Scientist: The target is a Cupin type-2 domain-containing protein from Christensenella hongkongensis.

Target sequence: MQYGIPIPVSSVKADEFGDAQLYACGETDQLSFGVLELPVGKTAGYDAGHKNADEIFYVISGEAVLTYPTTEETVHLKTDDFTLVHRDIPHIVSNPGDGALKFLYATCATRD

Starting minibinder: SELEALIEKVVKEVVEEGLKDSDDPEAYEYYLEHALLAARVVVKVEGLKTADELRKRFKKQFPSVLKDYKRRKAQ

This is the structural model for those sequences.
Amino acid sequence: MQYGIPIPVSSVKADEFGDAQLYACGETDQLSFGVLELPVGKTAGYDAGHKNADEIFYVISGEAVLTYPTTEETVHLKTDDFTLVHRDIPHIVSNPGDGALKFLYATCATRD
Amino acid sequence: SELEALIEKVVKEVVEEGLKDSDDPEAYEYYLEHALLAARVVVKVEGLKTADELRKRFKKQFPSVLKDYKRRKAQ
């Protein structure tokens, strides 16, 4: 991974994560981040959570529903919304909206 | 309910197939627990009703659960 240069998301090879295209844009020993694209009516892959990392979600475009399957709570996010996902909590993102969903995710290792 | 019983049956089938050659006894318990959590969300969100729909969707979704198990096992 290179620092200090502009890198377009389109240059990253997408991988499948459930029905989402996952662009894993970068990773260090302290953070991991990327972009997910999810078609209307589809569900991204299951994430059991990150044991020692909090996670942010930020919606670039579209709408997302973030579900916490252990409590069945949902969080609805519109374009330009963000949320914090606590470490070590399972979660799954779905797109019941009317357009494609695109969002940034980032995890950051907890401090000692 | 009939749908919940169908979900549990199909999840078990998919998990057992995915782990049939594993000799890790903790993998089955972990995979089953988390696959059930994922399955209930996918079924509800996508309105799935038949065993064939469930199998197709769970085979697509559950690899992320196994990848997560391997990640957590490595700590």

Colleague: Structures and outcomes here are computed rather than measured, with each effect inferred from how a prediction model rates the interface.

Scientist: What does Y30W/R57Q do to the binder?

Colleague: It ranks better and becomes the running best. In helix 2, W30 rests against target A48, which tyrosine only grazed. In helix 3, Q57 hydrogen-bonds to target D19 in place of arginine's salt bridge. Binder Q61 and D68 gain hydrogen bonds to the target backbone, while K60 loses its salt bridge to target E16. The larger ring may help, but neither replacement is isolated.

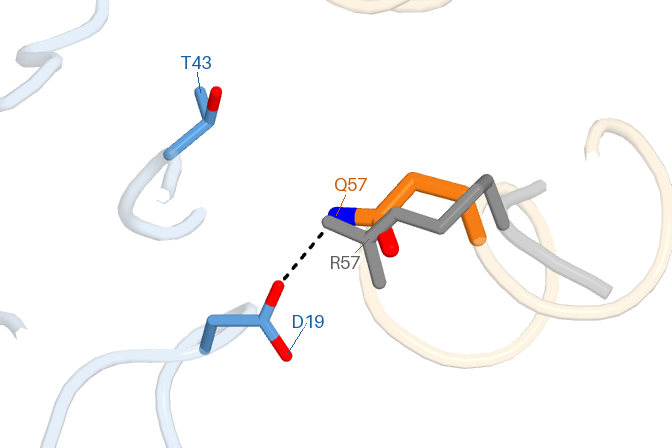
Binder R57Q near target D19 and T43, with the old side chain gray, the new one orange and target residues blue. Throughout, dashed lines are the polar contacts of just the one model drawn; some don't hold up in repeat predictions, and the text doesn't count them.

Scientist: Building on that, what about S64N/V65T in helix 3?

Colleague: Predicted affinity decreases. Binder S64 touched target F17 and hydrogen-bonded to the backbone of target Y46, while V65 lay against that tyrosine. Neither new residue holds a steady contact. Asparagine may be too long here, and threonine too polar.

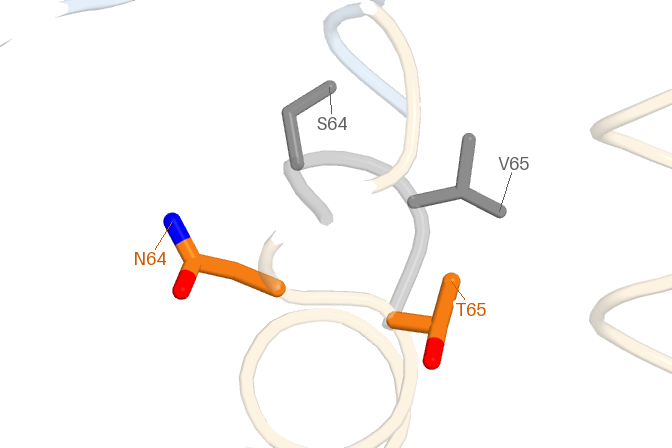
Binder S64N/V65T, with the old binder superimposed on the new pose.

Scientist: And H34N/Q57L?

Colleague: This trial ranks worse. In helix 2, N34 preserves histidine's hydrogen bond and packing with target Y46. Leucine cannot replace glutamine's hydrogen bond to target D19, which is the visible loss, though not a proven cause.

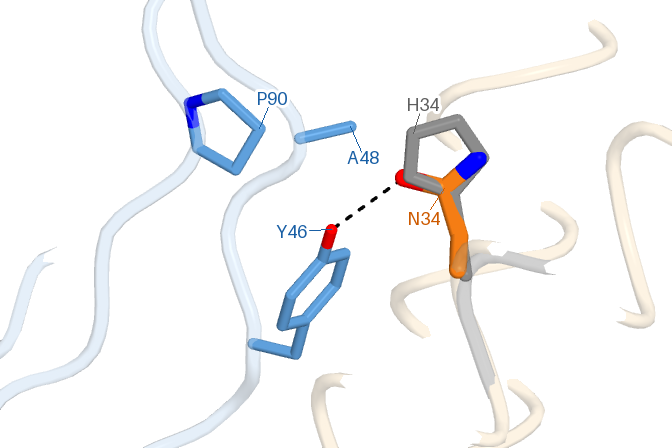
Binder H34N beside target Y46, A48 and P90.

Scientist: How does L37R/A38L/Q57N fare?

Colleague: Computed binding stays about level, so the running best stands. In helix 2, R37 adds a hydrogen bond to target Y46 and L38 reaches target I92. However, binder H34 loses its hydrogen bond to Y46, V41 leaves target P69, and the shorter N57 scarcely reaches target D19. Gains and losses may cancel.

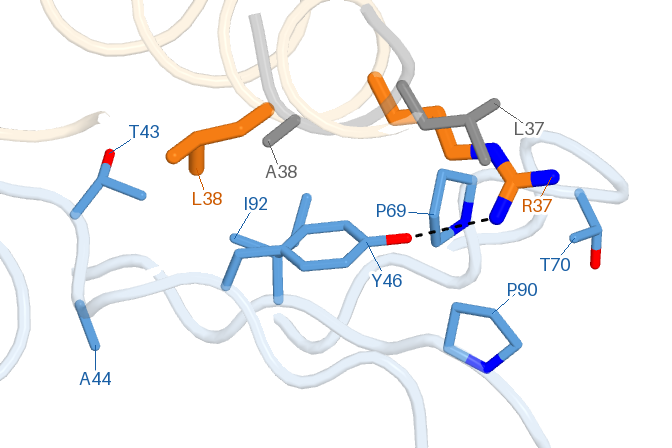
Binder L37R/A38L among target residues including Y46, P69 and I92.

Scientist: What happens with G18A/Y28K/Y31S?

Colleague: Predicted affinity increases, and all three carry forward. None of these positions has a steady target contact before or after, so contacts don't explain the gain. Alanine favors helices more than glycine does and might stabilize helix 1, but that is conjecture.

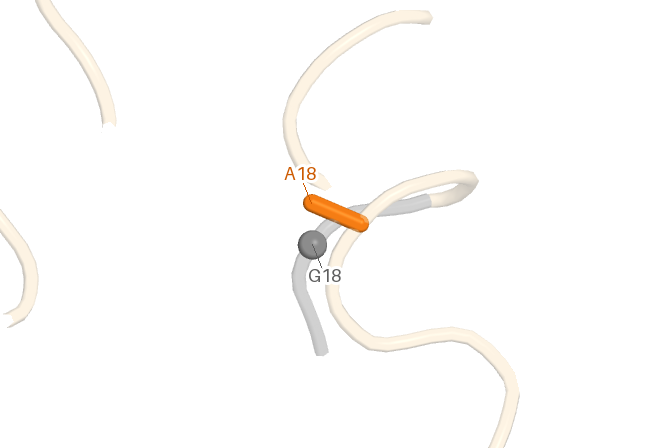
Binder G18A, with no target residue near enough to draw.

Scientist: What about L37F/V41T/Q57R?

Colleague: It ranks far worse. Binder F37 keeps leucine's partners, target Y46, P69 and T70, but T41, a helical turn along, loses valine's contact with P69. Binder R57 regains its salt bridge to target D19, while K60 switches from D19 to target E16. A polar group in a hydrophobic patch, a bulky ring or the rearranged charges could each be responsible.

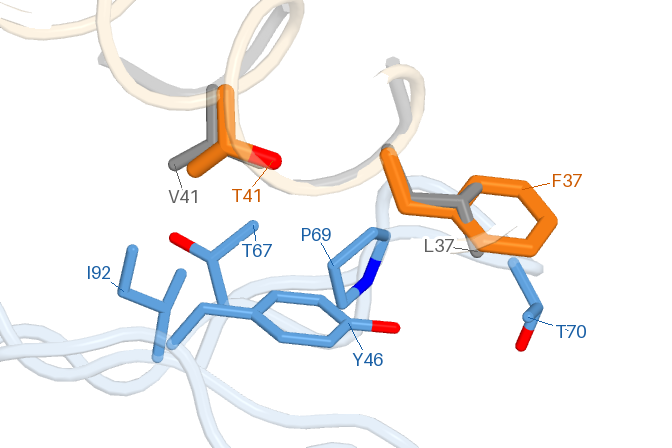
Binder L37F/V41T facing target Y46, T67, P69, T70 and I92.

Scientist: And E46D/S64T?

Colleague: Computed binding goes down sharply. In helix 2, E46 hydrogen-bonded to both the side chain and backbone of target T43, and the shorter aspartate loses the backbone bond. Binder V42 also comes away from T43. Since T64 retains serine's contacts, lost reach at position 46 is a plausible cause, although threonine's extra methyl may matter too.

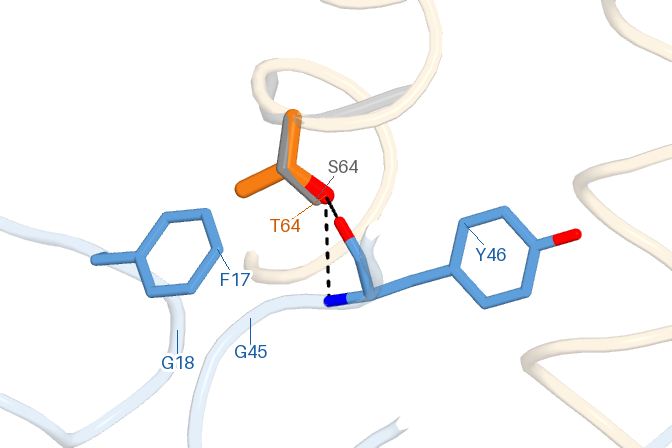
Binder S64T near target F17, G18, G45 and Y46.

Scientist: What comes of V65I/D68Y in helix 3?

Colleague: The design ranks worse. Binder I65 still sits against target Y46. Y68 removes a like-charge pairing with target D47, hydrogen-bonds to it and reaches target H50. Yet aspartate's bond to the target A48 backbone disappears, and binder R71 loses its links to target D47 and G49. That polar network may be worth more than the added packing.

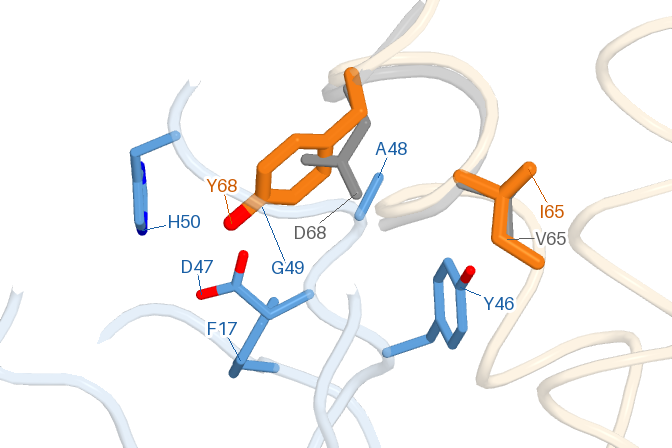
Binder V65I/D68Y with target residues including Y46, D47, A48 and H50.

Scientist: How about A38I/Q75D?

Colleague: Predicted affinity decreases greatly. Binder I38 still meets target Y46, but L37, S64 and V65 all lose contacts with that residue. The binder's terminal position 75 only brushes target K51 either way. Isoleucine, branched close to the backbone, may disturb how the tyrosine fits between helices 2 and 3.

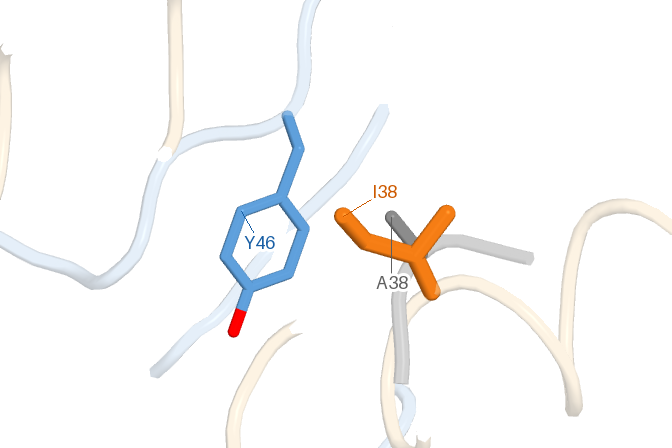
Binder A38I against target Y46.

Scientist: What does H34N/V45A give?

Colleague: The ranking is essentially unchanged, and the pair isn't kept. Binder N34 again reproduces histidine's contacts with target Y46. Further along helix 2, position 45 only skims target T43 and S94 as either valine or alanine, so there seems little to lose.

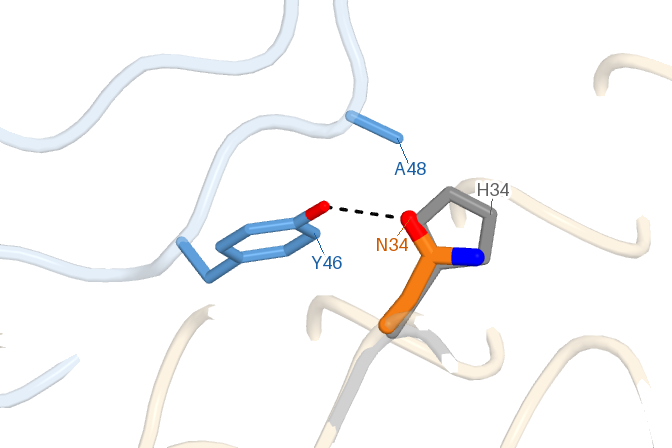
Binder H34N next to target Y46 and A48.

Scientist: And D68P/R72L?

Colleague: That ranks far worse. Binder D68 hydrogen-bonded to the target A48 backbone, while R72 bonded to the backbones of target A48 and G49 and formed a salt bridge with target D88. All of this vanishes, and the binder shifts position. Proline probably disrupts helix 3, and leucine has no polar group to stand in for arginine's.

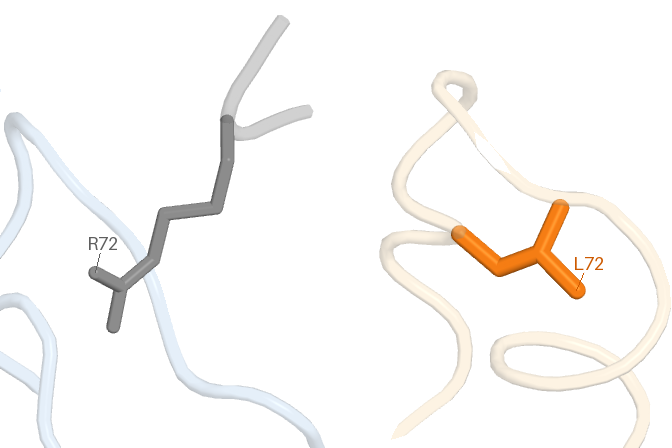
Binder R72L, with the old binder overlaid on the new pose.

Scientist: What follows from Q61F/Q75N?

Colleague: Computed binding goes down steeply. Binder Q61 lay against target G45 and hydrogen-bonded to the backbone on either side, at A44 and Y46. Phenylalanine cannot make those bonds and merely grazes target G18. Binder L37 also loses target Y46. Position 75 gives up only a faint contact, so losing Q61 is the likelier cause.

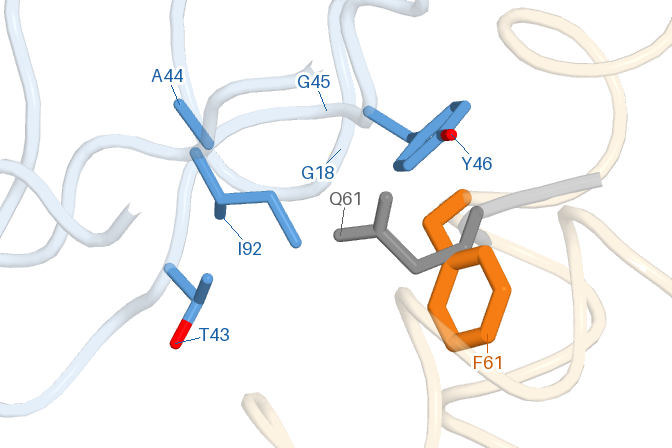
Binder Q61F with target residues including G18, A44, G45 and Y46.

Scientist: What about A38L/R72K?

Colleague: There is a large decrease in predicted affinity. Binder K72 keeps the positive charge but none of arginine's steady contacts. L38 reaches target I92, while binder L37 loses target Y46 and several hydrogen bonds rearrange. Because A38L appeared in an earlier neutral trial, suspicion falls on lysine, which lacks arginine's broad array of hydrogen-bond donors.

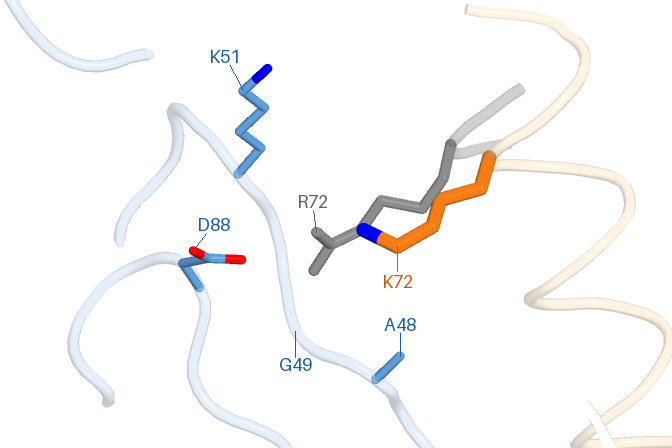
Binder R72K near target A48, G49, K51 and D88.

Scientist: How does A38S/K44D in helix 2 turn out?

Colleague: It ranks worse. Binder S38 still touches target Y46, and D44 loses lysine's marginal contact with target E72. Those small differences explain little, though a hydroxyl against the ring or an acid near the target's glutamate could be unfavorable.

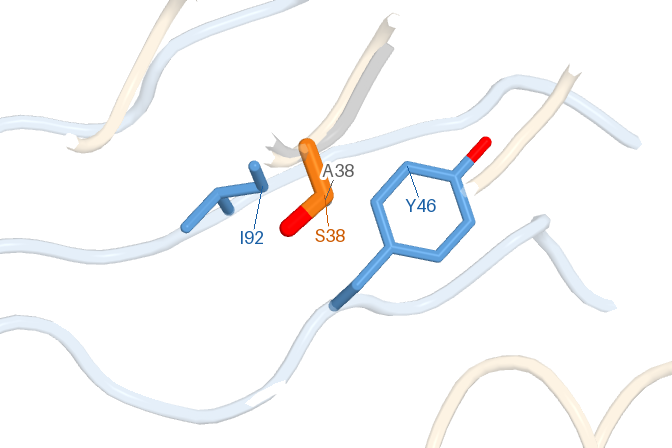
Binder A38S beside target Y46 and I92.

Scientist: And E46D/K60Y?

Colleague: Computed binding goes far down. The prediction cannot place the binder reliably, so the new contacts are unknown. Previously, binder E46 held target T43 and K60 formed a salt bridge with target D19. Shortening one and removing the other's charge may weaken both attachments.

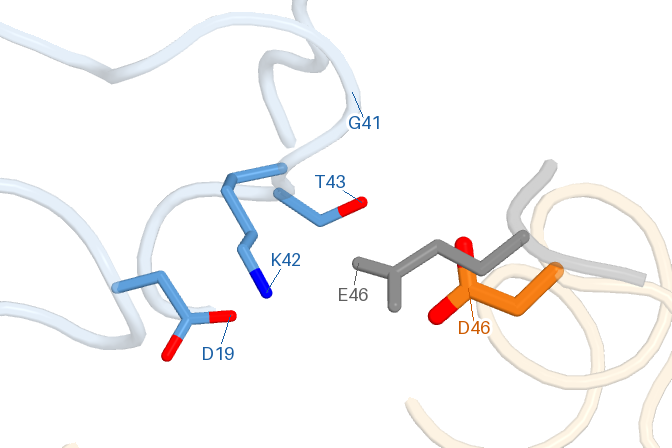
Binder E46D with target D19, G41, K42 and T43.

Scientist: What does V45A/L54M do?

Colleague: It ranks better and becomes the running best. Binder A45 remains at the fringe of target T43 and S94, and position 54 in helix 3 has no steady target contact before or after, so contacts offer no explanation. V45A was neutral alongside H34N, which hints at a role for methionine without isolating it.

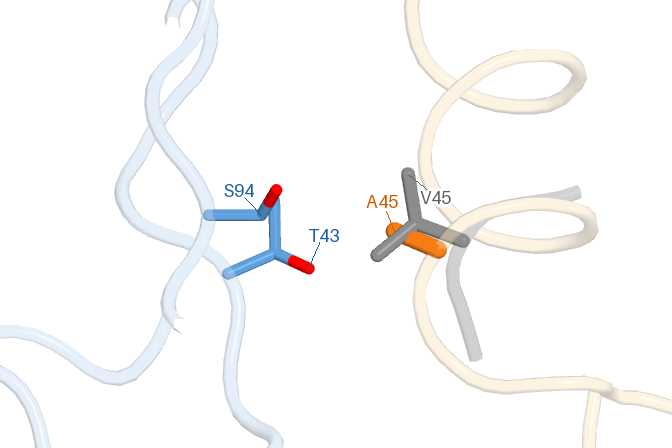
Binder V45A near target T43 and S94.

Scientist: Which design is best overall?

Colleague: The one carrying G18A/Y28K/Y30W/Y31S/V45A/L54M/R57Q. It ranks far better than the start, and its interface is predicted with confidence.

Final sequence: SELEALIEKVVKEVVEEALKDSDDPEAKEWSLEHALLAARVVVKAEGLKTADEMRKQFKKQFPSVLKDYKRRKAQ

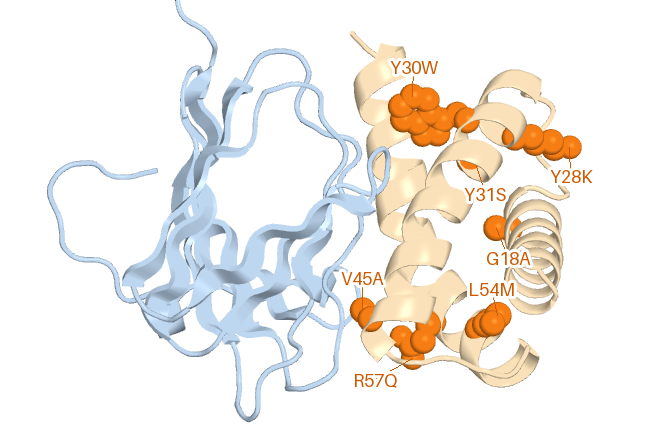
The final complex, with the target pale blue, the binder pale orange and side chains that differ from the start as orange spheres.

Scientist: So what does this target want from a binder?

Colleague: The predictions favor a snug, largely hydrophobic seat for target Y46, built from binder L37, a small A38 and V65, plus a hydrogen bond from position 34, where histidine or asparagine appears to serve. Nearby, binder V41 covers target T67, P69 and I92, and W30 covers target A48.

They also favor polar side chains that reach the backbone of the target's loop: binder E46 to target T43, Q61 to A44 and Y46, S64 to Y46, D68 to A48, and R72 to A48 and G49. Binder K60 and R72 add salt bridges to target D19 and D88.

Designs rank worse when they include a shorter acid at binder position 46, a replacement for Q61, S64, D68 or R72, isoleucine or serine at 38, or threonine at 41 or 65, although each came with other changes. The predicted gains come from keeping that core intact and varying positions at its edge or away from the target.